Nanobody design against a bacterial HIT family protein

The surface covered by this nanobody joined a strand of the target, a bacterial HIT family protein, to a neighbouring helix. It mixed hydrophobic side chains with charged ones. All structures were models, and all effects on binding were predicted from them rather than measured.

Target sequence: MNDFYCEQVIPGKVKVEIIFETDEVMAFYHTDPFWEKHVVIISKAHIDSLSSYPNTAKLNFDFFEAIRLVTKMFEENYGGCRISSNIGSYQSSKHLHWYVHYGARLRAENGERIKM

Starting nanobody: QVQLQESGGGLVQAGGSLRLSCAASGGTSSINSMGWFRQAPGKEREFVAASNLSFDFTYYADSVRGRFTISRDNAKNTVYLEMNSLKPEDTAVYYCAAHEGSSFRVTRPSSYDFWGQGTQVTVSS

A model of the two together, with the target as the first chain:
């Protein structure tokens, strides 16, 4: 299964530094960040991506609360951020997520660390 | 050791209001999150509301959103729960809880390090 979040993160097999968690969603610092500051927000249920989003009221509310909190944190700490979600062929793990990030990109397109 | 003491519970008619208080003492400088849980007879303890100081952020359970307000007075190390438009289903023992860590794991009782003894709220119809 290509779902790192369901298989490793949510069961606690990989330890992550959690920022915000409800019954529906979980926000934490990325363990192998693509940018200098990189937070991941995921559904706790398995959902492939935004294109298969179930659009339930509790999930909607909790995702936007997590996004609101994390973007507020980024603005206060770093002055701003970008937010994205990978879908389909852009996903390395088939699990709905949002990235919230700031700063220089740490990895090139070929996967090598970028010299600073 | 951090100690939490709830007060303000009592009997109130449906539609009424109550204000709960929770005073924290004993080494409170590391407390980052404070919140309220409740437990009705025969039910599991459930999340009500929480406040996180670092993020200046509050979160409410669906069942109380719009009726309850959590606030915090850091000078007194006290958290409050203003409960308005009370319903019989709000009847429960209300527990204050506190967490020292930087994470805001709002709904899990296991994420809170310290607990008060509880205060009874009874809403009659």
């Amino acid at each position: 299964m290509n779902d790192f979040y369901c298989e490793q993160v949510i069961p606690g097999k990989v330890k992550v530094e959690i920022i915000f968690e409800t019954d529906e969603v979980m926000a934490f610092y990325h363990t192998d960040p693509f940018w200098e500051k990189h937070v991941v927000i995921i559904s706790k249920a398995h959902i492939d991506s935004l294109s298969s989003y179930p659009n339930t009221a509790k999930l909607n509310f909790d995702f936007f609360e997590a996004i609101r909190l994390v973007t507020k944190m980024f603005e206060e700490n770093y002055g701003g951020c970008r937010i994205s979600s990978n879908i389909g062929s852009y996903q390395s793990s088939k699990h709905l997520h949002w990235y919230v990030h700031y700063g220089a990109r740490l990895r090139a397109e070929n996967g090598e660390r970028i010299k600073m | 050791q951090v100690q939490l003491q709830e007060s303000g519970g009592g009997l109130v008619q449906a539609g009424g209001s109550l204000r709960l208080s929770c005073a924290a003492s004993g080494g409170t400088s590391s407390i980052n999150s404070m919140g309220w849980f409740r437990q009705a007879p025969g039910k599991e303890r459930e999340f009500v509301a929480a406040s996180n100081l670092s993020f200046d952020f509050t979160y409410y359970a669906d069942s109380v959103r719009g009726r309850f307000t959590i606030s915090r007075d850091n000078a007194k190390n006290t958290v409050y729960l203003e409960m308005n438009s009370l319903k019989p289903e709000d009847t429960a023992v209300y527990y204050c809880a506190a967490h020292e860590g930087s994470s805001f794991r709002v709904t899990r009782p296991s994420s809170y390090d310290f607990w008060g003894q509880g205060t009874q709220v009874t809403v009659s119809s």

Numbering runs sequentially along each chain, without an antibody scheme. The binder's CDR2 lay mainly against the helix (target Lys58 to Met73), while CDR3 followed the strand and its flanking loops (Ile18 to Asp23). Each round mutated the current lead, initially the starting nanobody.

Round 1. Phe104Leu, Thr107Gly and Arg108Asn altered CDR3. Phe104 had packed against target Phe20 and made backbone hydrogen bonds with Ile19 and Glu21; Thr107 had hydrogen-bonded to target Asp23, and Arg108 had formed a salt bridge with Glu21. With these mutations, the binder was predicted to track the current lead closely, and the lead stayed. Leu104 kept the packing and backbone pairing, while the other two polar contacts vanished, suggesting that they were dispensable.

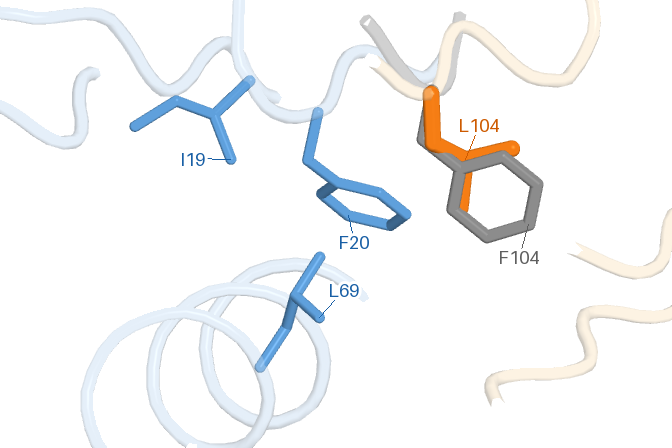
Phe104Leu beside target Ile19, Phe20 and Leu69, with the old side chain gray, the new one orange and target residues blue. The close-ups each come from a single predicted structure, whose polar contacts are dashed; the text follows the consensus of the predictions, so the two can differ.

Round 2. Glu100Pro and Arg108Pro replaced a CDR3 residue without steady target contact and the partner of target Glu21. The computed verdict was a probable loss in affinity. No reliable pose emerged. Proline restricts the backbone, so either mutation may have distorted the loop.

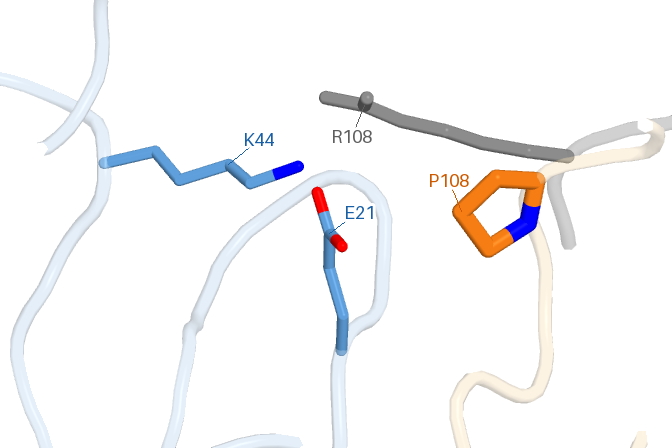
Arg108Pro with target Glu21 and Lys44.

Round 3. Phe55Leu changed a CDR2 ring resting on target Ile19, Leu69 and Met73, and Phe104Tyr added a hydroxyl to the ring against target Phe20. The pair weakened predicted binding. The binder could not be placed with confidence, but leucine may have covered less of the hydrophobic patch, or the hydroxyl may have been costly to bury.

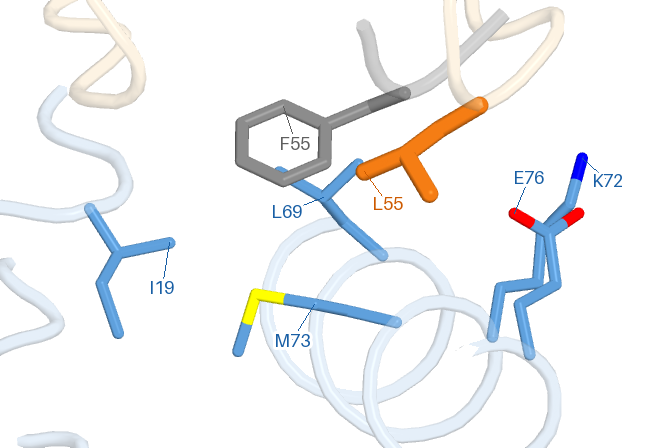
Phe55Leu with target Ile19, Leu69, Lys72 and Met73.

Round 4. Phe55Met, Tyr59Lys and Arg108Ile came together. Besides the hydrophobic patch and the Glu21 bridge, this involved CDR2's Tyr59, which had packed against target Phe20, Thr22, Phe61 and Glu65 and hydrogen-bonded to target Asp62. Modelled engagement of the target waned sharply, leaving no dependable pose. Flexible chains were plausibly poor substitutes for two broad rings.

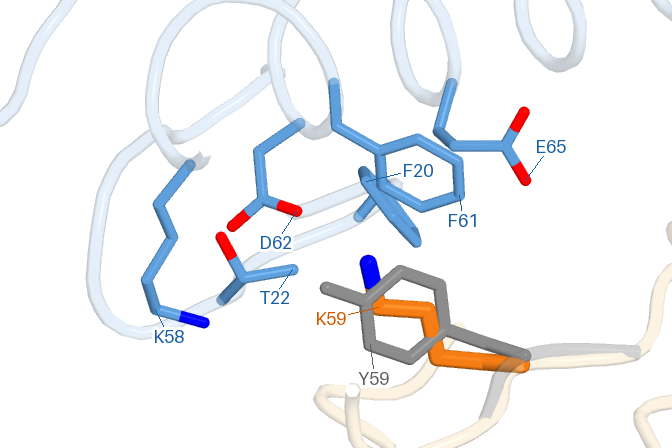
Tyr59Lys, laid onto the earlier pose, with target Phe20, Phe61, Asp62 and Glu65.

Round 5. Tyr59Leu and Arg108Val removed the hydrogen-bond partner of target Asp62 and the salt-bridge partner of Glu21. With both included, the binder was expected to fall far short of the current lead. Its placement was uncertain. Since Arg108 had been replaced without evident cost in round 1, suspicion fell on losing the tyrosine, though valine was not cleared.

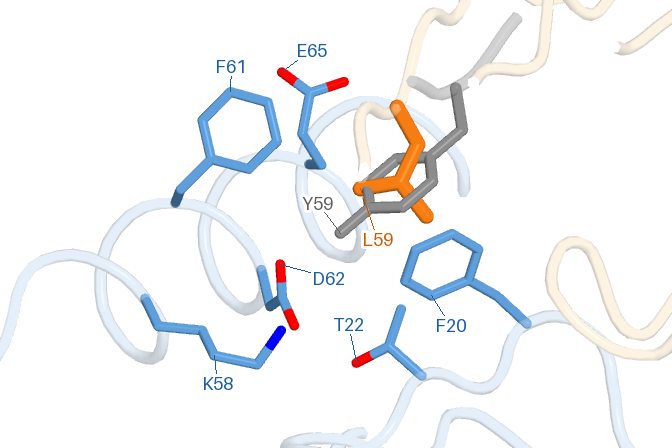
Tyr59Leu with target Phe20, Thr22, Phe61 and Asp62.

Round 6. Asp56Ser changed a CDR2 residue holding target Lys72 through a salt bridge and a backbone hydrogen bond, while Phe104Thr changed the ring on target Phe20. The models pointed to a large loss in affinity and offered no convincing pose. Serine lacks the charge and threonine offers little hydrophobic surface, so either could have been responsible.

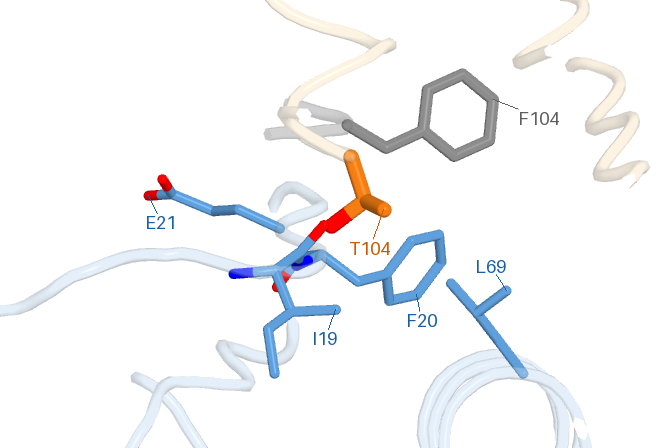
Phe104Thr, laid onto the earlier pose, with target Ile19, Phe20, Glu21 and Leu69.

Round 7. Phe57Tyr modified the CDR2 ring lying against target Glu65, Arg68 and Leu69, and Tyr59Leu again removed the ring beside target Phe61. Together they greatly weakened predicted binding. Without a trustworthy pose, the best clue was the resemblance to round 5, which implicated Leu59 and left Tyr57 hard to judge.

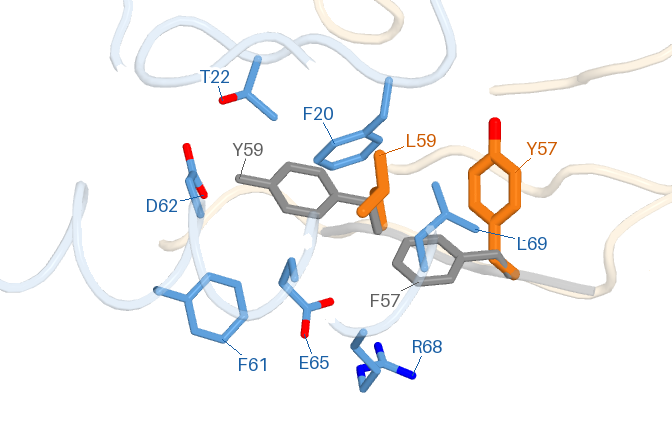
Tyr59Leu and Phe57Tyr, laid onto the earlier pose, with target Phe20, Phe61, Glu65, Arg68 and Leu69.

Round 8. Phe55Leu and Arg108Pro combined changes at the target's Ile19, Leu69 and Met73 patch and at its Glu21. Computed engagement declined, and the pose was unresolved. Each mutation had already appeared in a losing pair, so reduced packing and a constrained loop both remained possible causes.

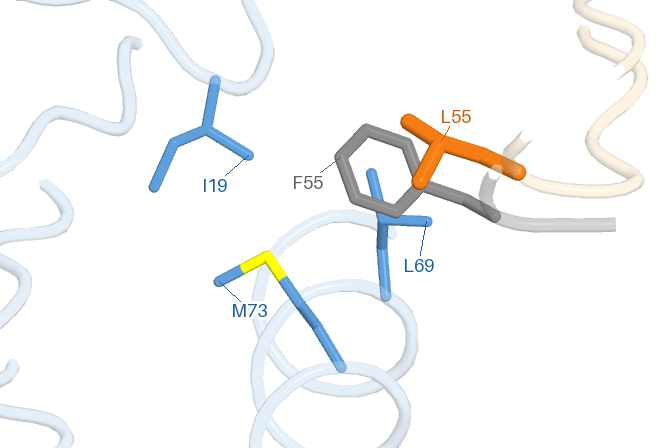
Phe55Leu with target Ile19, Leu69 and Met73.

Round 9. Phe55Tyr added a hydroxyl to the ring on that hydrophobic patch, and Ser102Lys lengthened a CDR3 residue that had grazed target Glu17. This binder was predicted to outbind the current lead and replaced it. Tyr55 retained target Leu69, Met73 and a backbone hydrogen bond to Lys72, though not Ile19, which Lys102 just brushed. These contacts did not explain the gain.

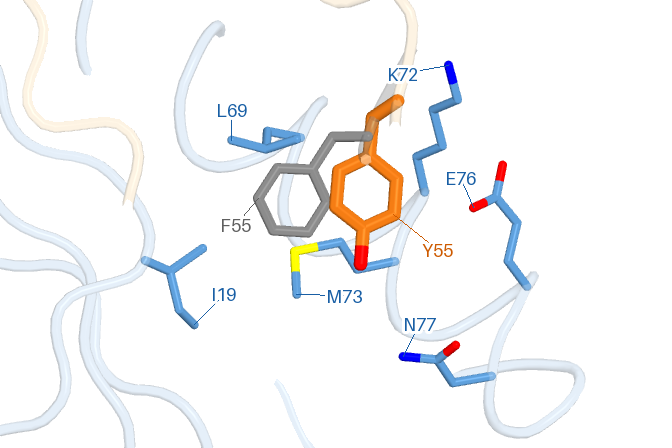
Phe55Tyr with target Leu69, Lys72, Met73, Glu76 and Asn77.

Round 10. Tyr59Phe removed the hydroxyl at target Asp62, Ser103Glu changed a residue against target Ile18, and Thr107Leu replaced the hydrogen-bond partner of target Asp23. The prediction was a probable loss in affinity. Phe59 lost target Phe61 and Asp62, Glu103 made no lasting contact, and Leu107 settled against target Thr22. Binder Phe104 also lost its backbone bond to Glu21, so both loops may have been seated less well.

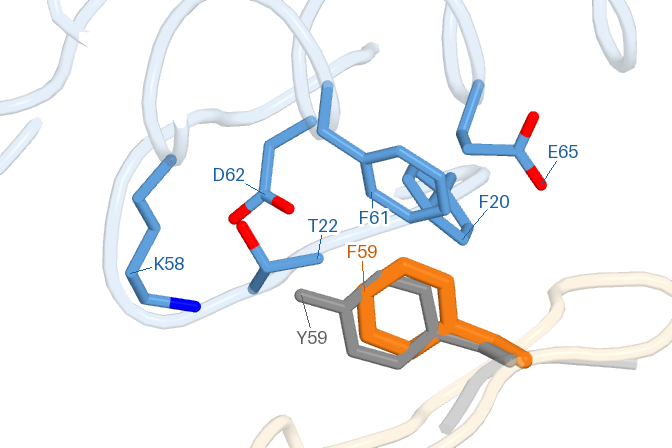
Tyr59Phe with target Phe20, Thr22, Phe61, Asp62 and Glu65.

Round 11. Phe57Gln replaced the ring along target Glu65, Arg68 and Leu69, while Phe104Tyr revisited the contact with target Phe20. The combination weakened modelled binding severely, and no credible pose was found. Both mutations brought polar groups to packing sites, which probably suited them poorly.

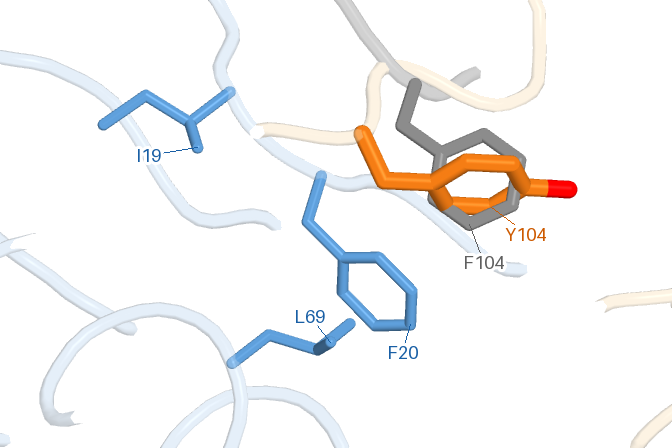
Phe104Tyr with target Ile19, Phe20 and Leu69.

Round 12. Thr58Tyr enlarged a CDR2 residue that skimmed target Glu65 and Arg68, and Arg108His changed one that by now scarcely reached target Glu21. Predicted engagement waned. Tyr58 remained peripheral and His108 gained a hydrogen bond to target Asp23, so the contacts left the decline unexplained.

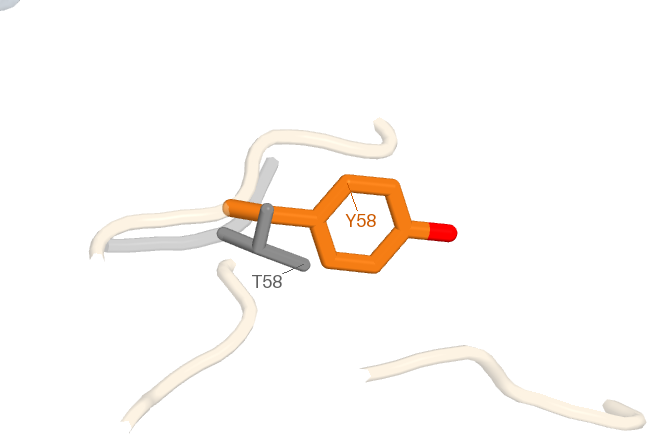
Thr58Tyr, with no target residue close enough to be drawn.

Round 13. Tyr55Phe restored the original ring against target Leu69 and Met73, Lys102His changed a marginal contact with target Ile19, and Ser103Ala altered the residue on Ile18. With these included, the binder was expected to underperform the current lead. Contacts changed little and gave no clear reason. The result agreed with round 9 in suggesting a preference for Tyr55, although neither round isolated it.

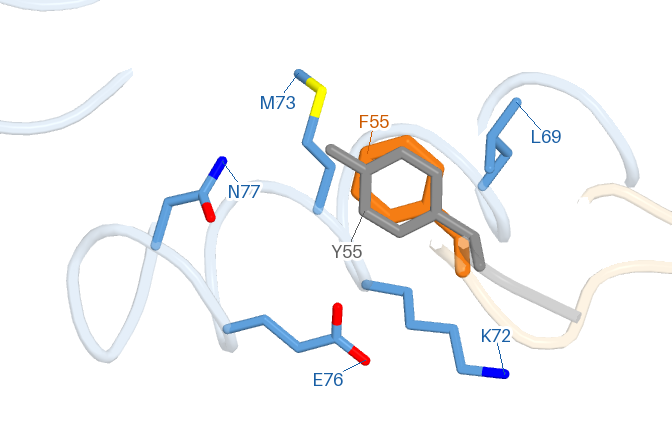
Tyr55Phe with target Leu69, Lys72, Met73, Glu76 and Asn77.

Round 14. His99Gly replaced a CDR3 residue without steady target contact, and Thr107Val removed the hydroxyl bonded to target Asp23. The computed reading was a steep loss in affinity, with no settled pose. That bond had seemed dispensable in round 1, so glycine may have loosened the loop, or a hydrophobic residue may have been unwelcome at 107.

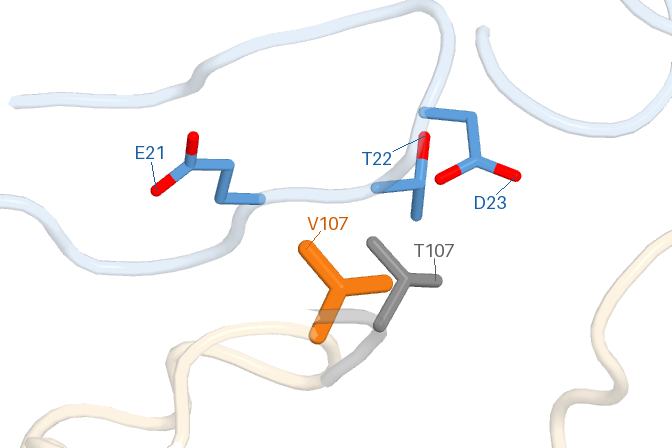
Thr107Val with target Glu21, Thr22 and Asp23.

Round 15. Ser54Arg changed a CDR2 residue with no steady target contact, and Lys102Ser undid the lysine near target Ile19. Val106Pro replaced a CDR3 residue that had packed on target Thr22 and made a backbone hydrogen bond with Glu21. The set strengthened predicted binding and became the current lead. Pro106 lay against target Phe20 without the backbone bond, binder Thr107 let go of Asp23, and Arg54 and Ser102 made no stable contact. Proline may have stiffened CDR3 in a suitable shape, but its share of the gain was unknown.

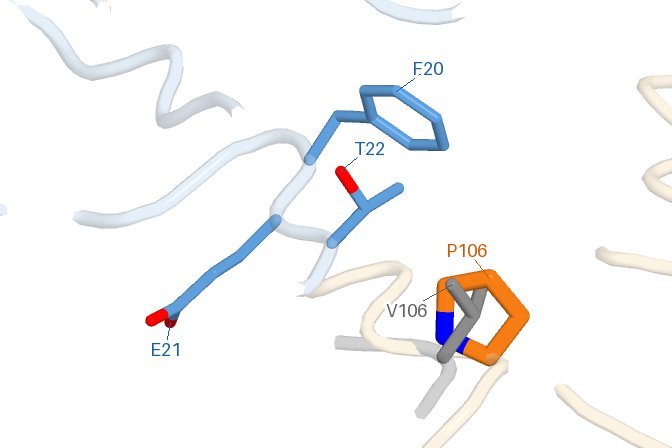
Val106Pro with target Phe20, Glu21 and Thr22.

Round 16. Tyr55Ile removed the ring now on target Ile19, Leu69 and Met73, and Ser103Tyr enlarged the contact with target Ile18. Arg105Val replaced a CDR3 residue that had packed on target Ile18 and formed a salt bridge with Glu21. Modelled engagement fell sharply. Ile55 reached only Leu69, Val105 kept only packing on Glu21, and binder Asp56 lost its hold on target Lys72. These losses apparently outweighed Tyr103's added contact with Ile19 and a renewed bridge from binder Arg108 to Glu21.

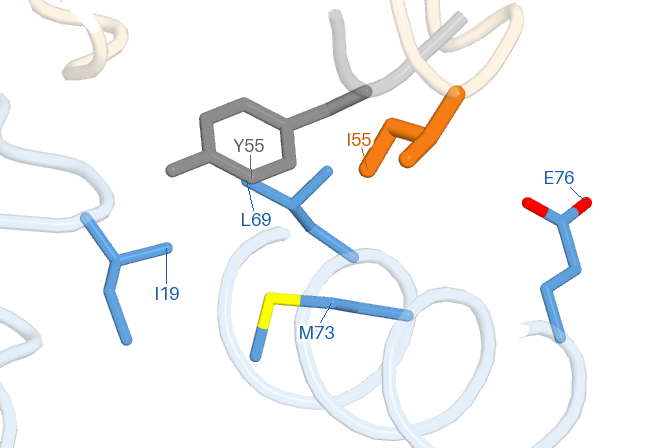
Tyr55Ile with target Ile19, Leu69, Met73 and Glu76.

Round 17. Asp56Tyr, Ser103Lys and Phe104Asp changed the partners of target Lys72, Ile18 and Phe20, respectively. With all three, the binder was predicted to trail the current lead by a wide margin. It had no reliable pose. Removing a salt bridge while placing charges beside hydrophobic side chains probably accounted for this.

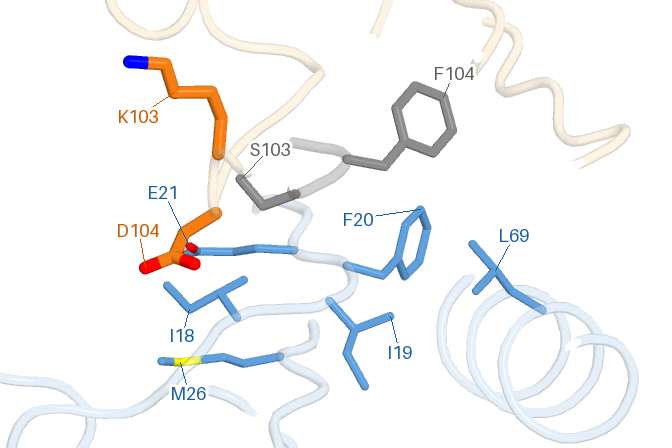
Phe104Asp and Ser103Lys, laid onto the earlier pose, with target Ile18, Ile19, Phe20, Glu21 and Leu69.

The best design came from round 15 and differed from the start by Ser54Arg, Phe55Tyr and Val106Pro. Its predicted binding was far better than the starting nanobody's, with moderate confidence in the modelled interface.

Final nanobody: QVQLQESGGGLVQAGGSLRLSCAASGGTSSINSMGWFRQAPGKEREFVAASNLRYDFTYYADSVRGRFTISRDNAKNTVYLEMNSLKPEDTAVYYCAAHEGSSFRPTRPSSYDFWGQGTQVTVSS

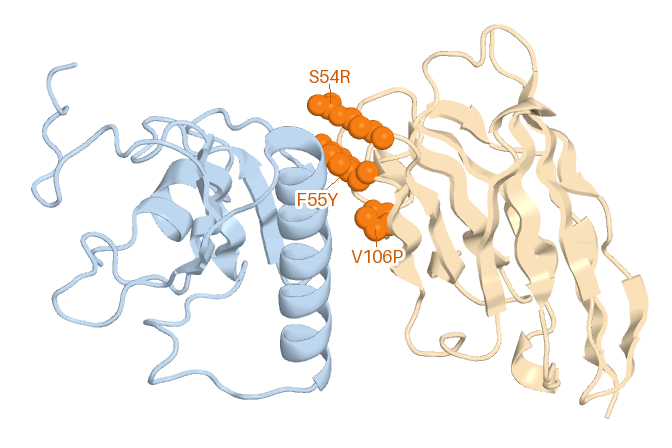
The final complex, with the target pale blue, the binder pale orange and side chains that differ from the start as orange spheres.

Because mutations always came in groups, the preferences at individual positions remained inferences. Against the target helix, the predictions favored aromatic CDR2 residues: Tyr55 on the Ile19, Leu69 and Met73 patch, Phe57 along Glu65, Arg68 and Leu69, and Tyr59 with its ring on target Phe61 and its hydroxyl at target Asp62. Binder Asp56 supplied a negative charge for target Lys72.

Along the target strand, they favored backbone pairing and a hydrophobic side chain at binder position 104, either phenylalanine or leucine, with Pro106 also against target Phe20, Ser103 beside Ile18 and Arg105 bridging to Glu21. The polar contacts of binder positions 107 and 108 looked less essential; the final Arg108 paired with target Asp23 but sat near the like charge of Lys44. The predictions argued against nonaromatic residues at 55, 57 or 59, polar groups at 104, charges at 103 and losing the acid at 56.